Interviewer: One glutamate stands out among the greasy side chains at this site on our target, a bacterial mobilisation domain-containing protein.

The target sequence: MKKIKNRERNILKRFFVNEKEDERIKLMMRKTGINNFSIFARRACCNKEIFTLDFSEYKNIISEISSTKSELKRIGNNINQIAKHLNENKNNLTQDVISDYQSQLENLEEKIQKVVKYISEGEKK

The starting minibinder, 82 residues long: MSKKELPSKSLRKKIKKAFKKVMYPAEKKLIELYQKMIDILEKQYREQGGKNEFLAKRIKRLKERKEFFEKTTLPKLEKVMQ

Co-folded model of the target and the binder:
Amino acid sequence: MKKIKNRERNILKRFFVNEKEDERIKLMMRKTGINNFSIFARRACCNKEIFTLDFSEYKNIISEISSTKSELKRIGNNINQIAKHLNENKNNLTQDVISDYQSQLENLEEKIQKVVKYISEGEKK
Amino acid sequence: MSKKELPSKSLRKKIKKAFKKVMYPAEKKLIELYQKMIDILEKQYREQGGKNEFLAKRIKRLKERKEFFEKTTLPKLEKVMQ
């Protein structure tokens, strides 16, 4: 009679996910090369630091890069339109417009500095 | 346990590539936008007789931010891109 070999792992864990969560799980399994969900889920839950820190941090950086690109385009278009309008109509900029665009440039500068900080600190880790 | 660098290698390369392609031109573009705004306000300042203290203050601030960015932020970026 052969010994039944099982049950070192005999506690069932289960959970529901929505479609967006399922897509994320599939993506992360592909990136790690782990094709067995039980192995993947066990490692992810037991090594939470690896799973959470790396993926979330990089997603934030990508989001900041995309946001910065969009804001640069918008602000640049607005400044170009101002320059064109001044050439055509000779109207001076009001104090409110000047302050608003200065603030927009400084906010964009801050966003760029944040991304540089993320990249610089990520290389140390 | 948590000592790894995964899934980080492929994702880090992707982020550095996107960063080089997008952010370095973005930083140079910001410097250009600062200069365009300075030029617009300096023209307005001269046309108003060179006495508008609100404009003088804004021009000075814009020049200070542009110079800080050129001397501090841009070199840090160039280091990261190496």
């Amino acid at each position: 009679m052969k010994k039944i070999k099982n049950r070192e792992r005999n506690i069932l864990k289960r959970f529901f996910v929505n479609e967006k969560e399922d897509e994320r799980i599939k993506l992360m399994m592909r990136k790690t090369g782990i094709n067995n969900f039980s192995i993947f889920a066990r490692r992810a839950c037991c090594n939470k630091e690896i799973f959470t820190l790396d993926f979330s941090e990089y997603k934030n950086i990508i989001s900041e890069i995309s946001s910065t690109k969009s804001e640069l385009k918008r602000i640049g278009n607005n400044i170009n339109q101002i320059a064109k309008h001044l050439n055509e109509n000779k109207n001076n900029l009001t104090q409110d417009v000047i302050s608003d665009y200065q603030s927009q440039l400084e906010n964009l500068e801050e966003k760029i500095q944040k991304v540089v900080k993320y990249i610089s600190e990520g290389e140390k880790k | 346990m948590s000592k790894k660098e995964l899934p980080s290698k492929s994702l880090r390369k992707k982020i550095k590539k996107a960063f080089k392609k997008v952010m370095y031109p973005a930083e140079k573009k910001l410097i250009e936008l600062y200069q365009k705004m300075i030029d617009i306000l300096e023209k307005q300042y001269r046309e108003q007789g060179g006495k508008n203290e609100f404009l003088a203050k804004r021009i000075k601030r814009l020049k200070e931010r542009k110079e800080f960015f050129e001397k501090t932020t841009l070199p840090k970026l160039e280091k990261v891109m190496q």

How do they meet?

Designer: Every structure and binding outcome here is computed, with nothing measured. That glutamate, target Glu109, takes a hydrogen bond from binder Tyr34 and a salt bridge from binder Arg65. The binder's first helix lies along a hydrophobic stretch that includes target Ile65, Leu72 and Ile79, while its second follows the target from Gln95 to Val116.

Interviewer: Would changing binder valine 22 to alanine make it bind less well?

Designer: No, it is predicted to bind far better, and becomes the running best. Valine rests against target Ile65 and Lys69. Alanine keeps Ile65 and makes a backbone hydrogen bond with Lys69, while binder Phe19 gains target Tyr58 and Ile61. The smaller side chain may let the helix settle closer.

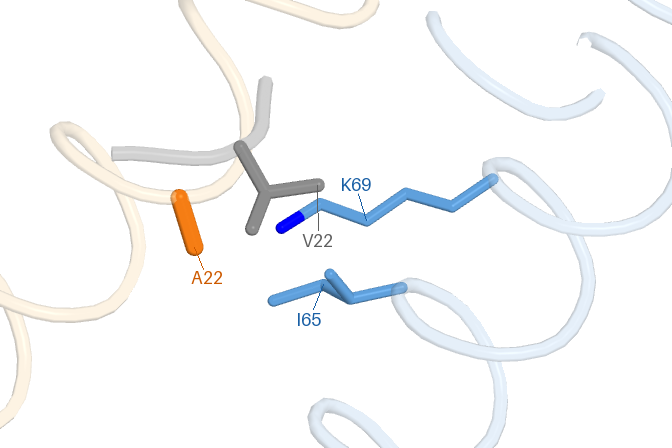
Valine 22 to alanine beside target Ile65 and Lys69, with the old side chain gray, the new one orange and target residues blue. Here and below, any dashes link polar atoms that lie close in one sampled model; a bond that most other predictions lack is treated as absent in the text.

Interviewer: What is the expected outcome of leucine 33 to valine?

Designer: Binding is likely impaired, so leucine stays. Leucine meets target Gly76 and Leu105, whereas valine meets Ile82 and Ala83 in a shifted pose. Binder Phe19 also loses target Tyr58 and Ile61. Leucine's reach may suit the space over the glycine, which has no side chain.

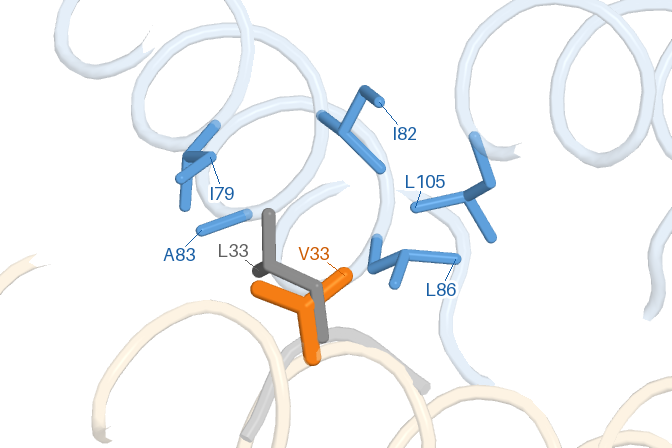
Leucine 33 to valine, with the old binder overlaid on the new pose, near target Ile79, Ile82, Ala83 and Leu105.

Interviewer: True or false: leucine 11 to serine, glutamate 27 to tryptophan and leucine 33 to tryptophan together weaken binding.

Designer: True, it is predicted to weaken, and the edits are dropped. In a shifted pose, binder position 11 trades target Phe55 for Tyr58, and position 27 loses target Ile112. Binder Trp33 spreads over target Leu72, Ile75, Gly76 and Ile79. Its bulk might displace the helix, but no single edit can be blamed.

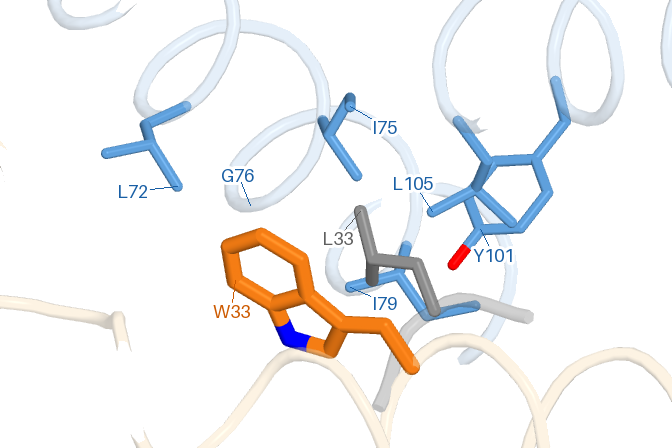
Leucine 33 to tryptophan, with the old binder overlaid on the new pose, among target Leu72, Ile75, Gly76 and Ile79.

Interviewer: Could valine 80 to asparagine give a tighter hold?

Designer: No, the modelled hold stays similar, and valine remains. This loop valine has no steady partner in the running best, and asparagine only grazes target Ser120, so little seems to be at stake.

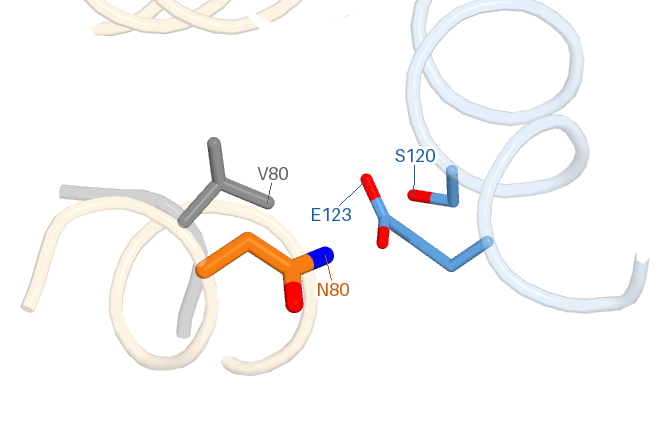
Valine 80 to asparagine near target Ser120 and Glu123.

Interviewer: Does alanine 22 to isoleucine weaken binding?

Designer: Yes, in the prediction it does, so alanine stays. Isoleucine touches target Ile65 and Lys69, as valine does, but the backbone hydrogen bond disappears and binder Phe19 loses target Tyr58 and Ile61. Both branched side chains seem to prop the helices apart.

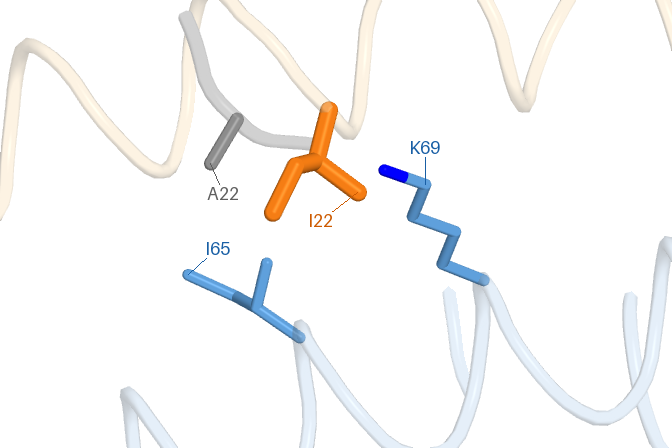
Alanine 22 to isoleucine beside target Ile65 and Lys69.

Interviewer: With lysine 4 to isoleucine, tyrosine 34 to isoleucine and glutamine 44 to glutamate, would binding get stronger?

Designer: No, it is predicted to be far weaker, and none is kept. In the running best, binder Lys4 touches target Asp54, binder Tyr34 hydrogen-bonds to target Glu109, and binder Gln44 to the backbone of target Leu93. The variant cannot be placed reliably, so its contacts are unknown. None of the new side chains ordinarily donates a hydrogen bond, which may matter, but their effects cannot be separated.

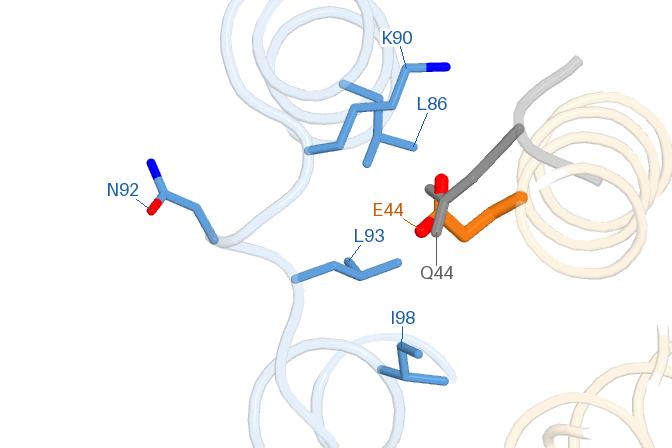
Glutamine 44 to glutamate with target Leu86, Asn92, Leu93 and Ile98.

Interviewer: Would the threonine 73 to serine variant bind less well than the running best?

Designer: No, it is expected to bind about as well, and threonine stays. On the second helix, threonine leans on target Val116, while serine just brushes Gln113. Threonine's extra methyl group appears to add little.

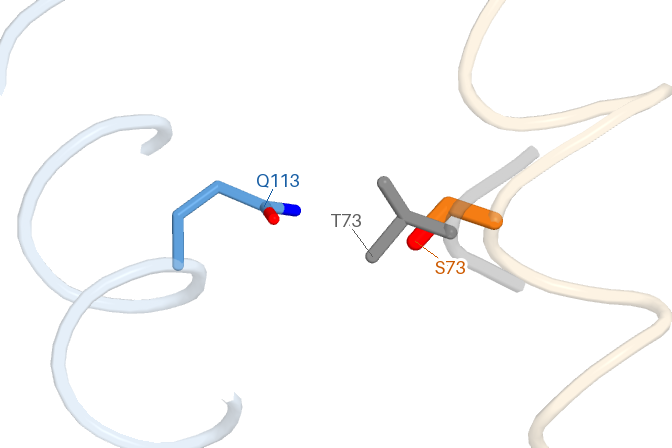
Threonine 73 to serine near target Gln113, with the old binder overlaid on the new pose.

Interviewer: What should we expect from alanine 26 to serine?

Designer: Binding is likely improved, making this the running best. Alanine, on the first helix, only skims target Leu72 and Ile112, and serine sits as lightly by Lys69 and Leu72. The pose shifts, bringing binder Leu11 to target Asp54 and Tyr58 while other contacts go. The local contacts don't explain the gain.

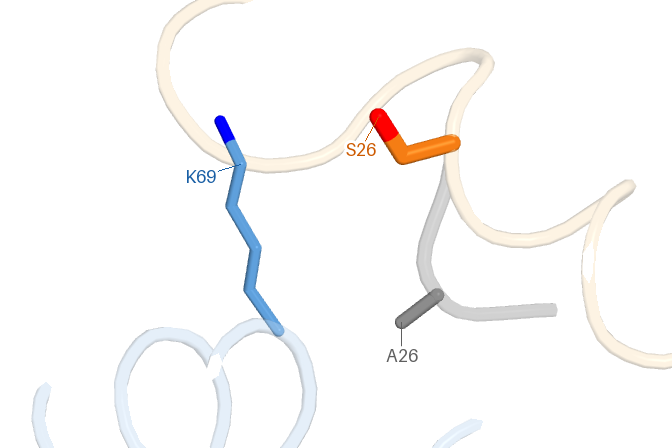
Alanine 26 to serine near target Lys69, with the old binder overlaid on the new pose.

Interviewer: True or false: lysine 16 to leucine, glutamate 27 to serine and phenylalanine 69 to methionine make a weaker binder.

Designer: False, predicted binding strengthens, and all three carry forward. Where binder Lys16 touches target Ile119, leucine also reaches Tyr118, Gly122 and Glu123 in a shifted pose. Binder Ser27 largely withdraws from target Ile112, and binder Met69 keeps phenylalanine's contacts with target Glu109 and Ile112. Broader hydrophobic packing by leucine could help, but the credit belongs to the set.

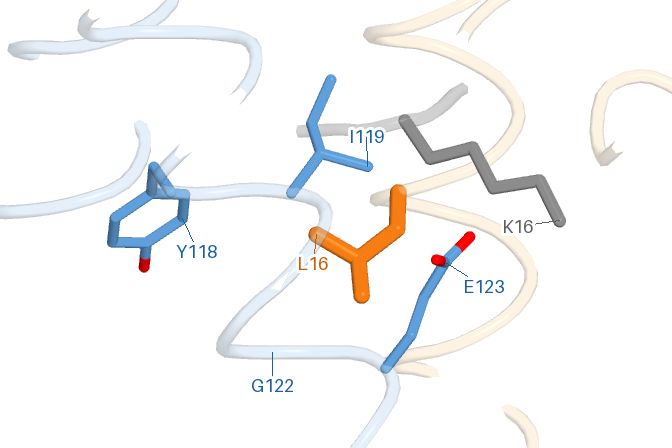
Lysine 16 to leucine with target Tyr118, Ile119, Gly122 and Glu123.

Interviewer: Could serine 26 to tryptophan tighten the hold?

Designer: No, the computed hold stays similar, so serine remains. Tryptophan lies against target Lys69, Leu72 and Lys73, where serine makes only glancing contact. There seems to be room for a large ring, but no clear reward for it.

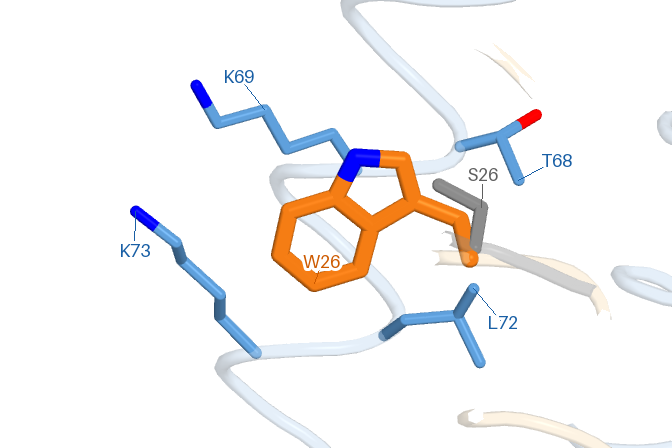
Serine 26 to tryptophan with target Thr68, Lys69, Leu72 and Lys73.

Interviewer: Does threonine 73 to aspartate weaken binding?

Designer: No, predicted binding looks unaffected, and threonine is retained. In the current pose it hydrogen-bonds to target Gln113. Aspartate gives that up and puts a negative charge near target Glu109. Both changes would normally cost something, so the contacts don't explain this tolerance.

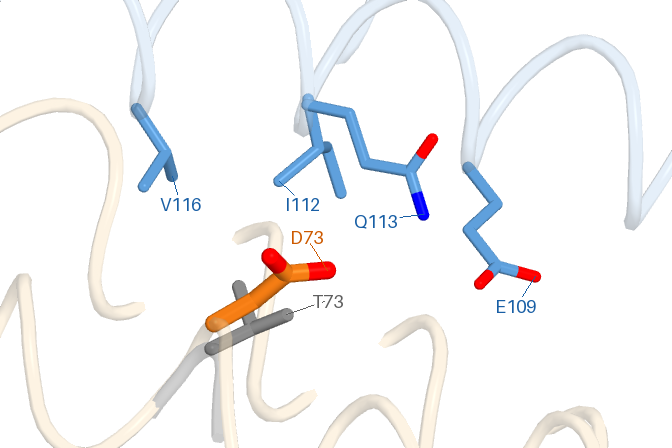
Threonine 73 to aspartate with target Glu109, Ile112, Gln113 and Val116.

Interviewer: If the binder carried glutamate 47 to glutamine, would binding get stronger?

Designer: No, it is expected to stay about the same, and the edit is left out. Either side chain, late in the first helix, scarcely reaches target Asn92, so the charge probably matters little.

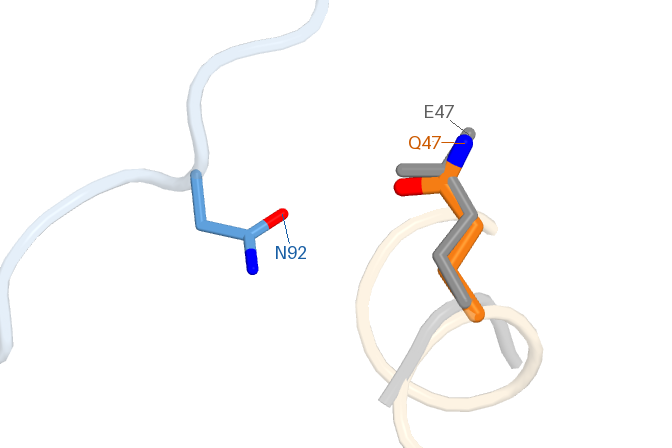
Glutamate 47 to glutamine near target Asn92.

Interviewer: Would the glutamate 5 to lysine variant bind less well?

Designer: No, about as well by prediction, so the running best stands. Both loop residues rest on target Phe51. Lysine adds backbone-to-backbone hydrogen bonds with target Thr52 and Asp54, but binder Lys4 loses its salt bridge to that aspartate. The changes may offset each other.

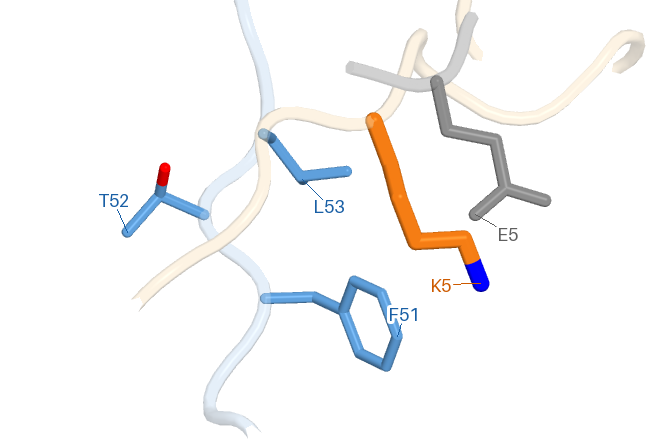
Glutamate 5 to lysine with target Phe51, Thr52 and Leu53.

Interviewer: What is the expected outcome of lysine 3 to arginine?

Designer: Binding is likely comparable, and lysine stays. It touches target Glu49, whereas arginine finds no lasting partner, and binder Lys4 and Pro7 let go of target Asp54 and Tyr58. These loop contacts appear dispensable.

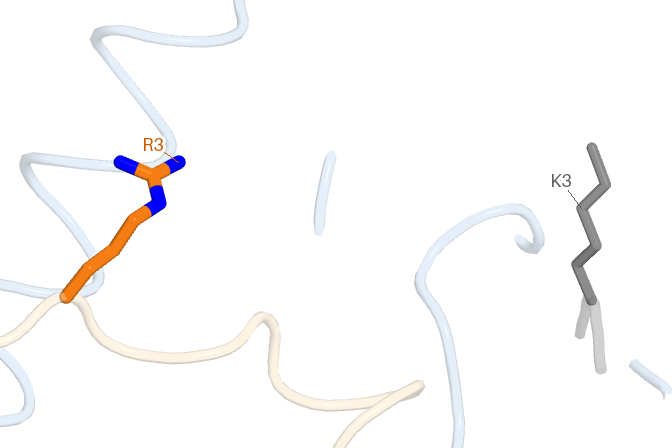
Lysine 3 to arginine, with the old binder overlaid on the new pose and no target residue close enough to draw.

Interviewer: True or false: phenylalanine 68 to tyrosine makes a weaker binder.

Designer: False, modelled binding hardly moves, and phenylalanine remains. Both rings sit on the second helix at the fringe of target Glu109 and Gln113, and the added hydroxyl finds no hydrogen bond to the target.

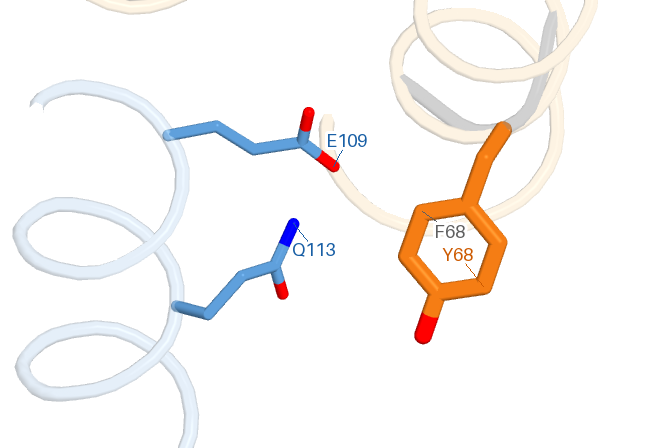
Phenylalanine 68 to tyrosine near target Glu109 and Gln113.

Interviewer: Could isoleucine 15 to tyrosine, methionine 23 to arginine and arginine 65 to glycine give a tighter hold?

Designer: No, the predicted hold is looser, so they are dropped. Binder position 15 keeps target Tyr58. Binder Arg23 hydrogen-bonds to the backbone of target Lys111, but brings a charge among methionine's hydrophobic partners, Ile65, Ile112 and Val115. Binder Gly65 loses the salt bridge to target Glu109 and may destabilise its own helix. These are plausible costs, though none is isolated.

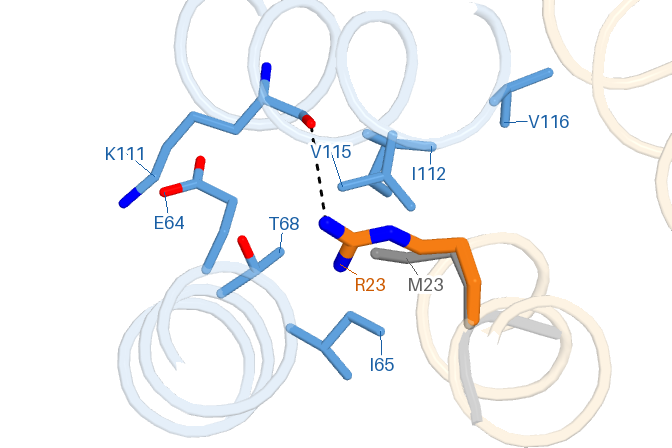
Methionine 23 to arginine with target Ile65, Thr68, Lys111, Ile112 and Val115.

Interviewer: Do arginine 12 to lysine, leucine 16 to isoleucine and lysine 20 to alanine weaken binding?

Designer: No, computed binding looks unaffected, and the running best is unchanged. Binder position 12 loses hydrogen bonds to the backbone of target Gly122 and Lys125, and position 20 loses its salt bridge to target Glu123. Binder Ile16 still covers target Tyr118, Ile119 and Gly122, and that packing may be enough.

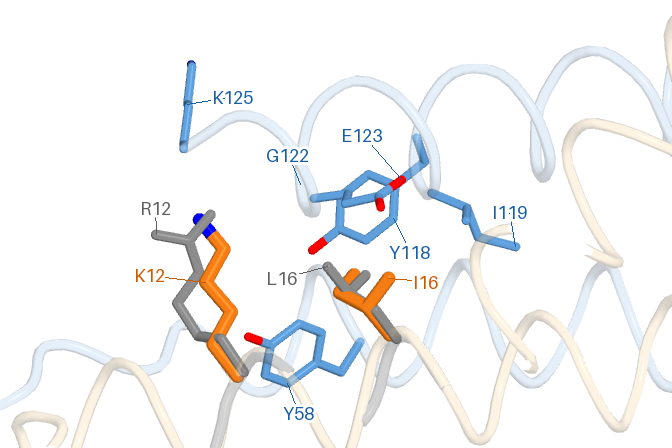
Leucine 16 to isoleucine and arginine 12 to lysine with target Tyr118, Ile119, Gly122, Glu123 and Lys125.

Interviewer: Which design is best overall?

Designer: The one combining valine 22 to alanine, alanine 26 to serine, lysine 16 to leucine, glutamate 27 to serine and phenylalanine 69 to methionine. It is predicted to bind far better than the start, with a confidently modelled interface.

Its sequence: MSKKELPSKSLRKKILKAFKKAMYPSSKKLIELYQKMIDILEKQYREQGGKNEFLAKRIKRLKERKEFMEKTTLPKLEKVMQ

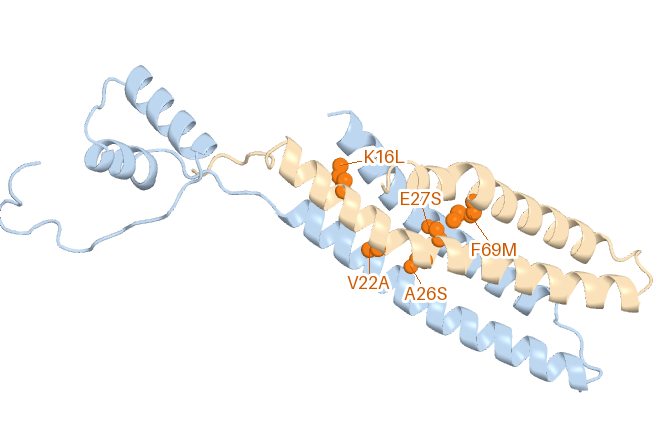
The whole final complex, with the target pale blue, the binder pale orange and side chains that differ from the start as orange spheres.

Interviewer: So what does this target want from a binder?

Designer: The predictions favor a hydrophobic face along the binder's first helix, with Leu16, Phe19, Met23, Leu30, Leu33 and Met37 covering the target's helices. Fit matters: binder position 22 does best with a small alanine against target Ile65, and position 33 with leucine over target Gly76. Serine beats alanine at binder position 26, though tryptophan does about as well as serine.

Around that face, the favored design keeps binder Tyr34 and Arg65 paired with target Glu109, and binder Gln44 with the backbone of target Leu93, although the evidence for these comes from grouped edits. Binder positions 3, 5, 47, 68, 73 and 80 tolerate the substitutions tried, without gain. The predictions argue against valine or isoleucine at binder position 22 and valine at 33 and, more tentatively, against tryptophan at 33, a charge at 23, or removing the partners of target Glu109.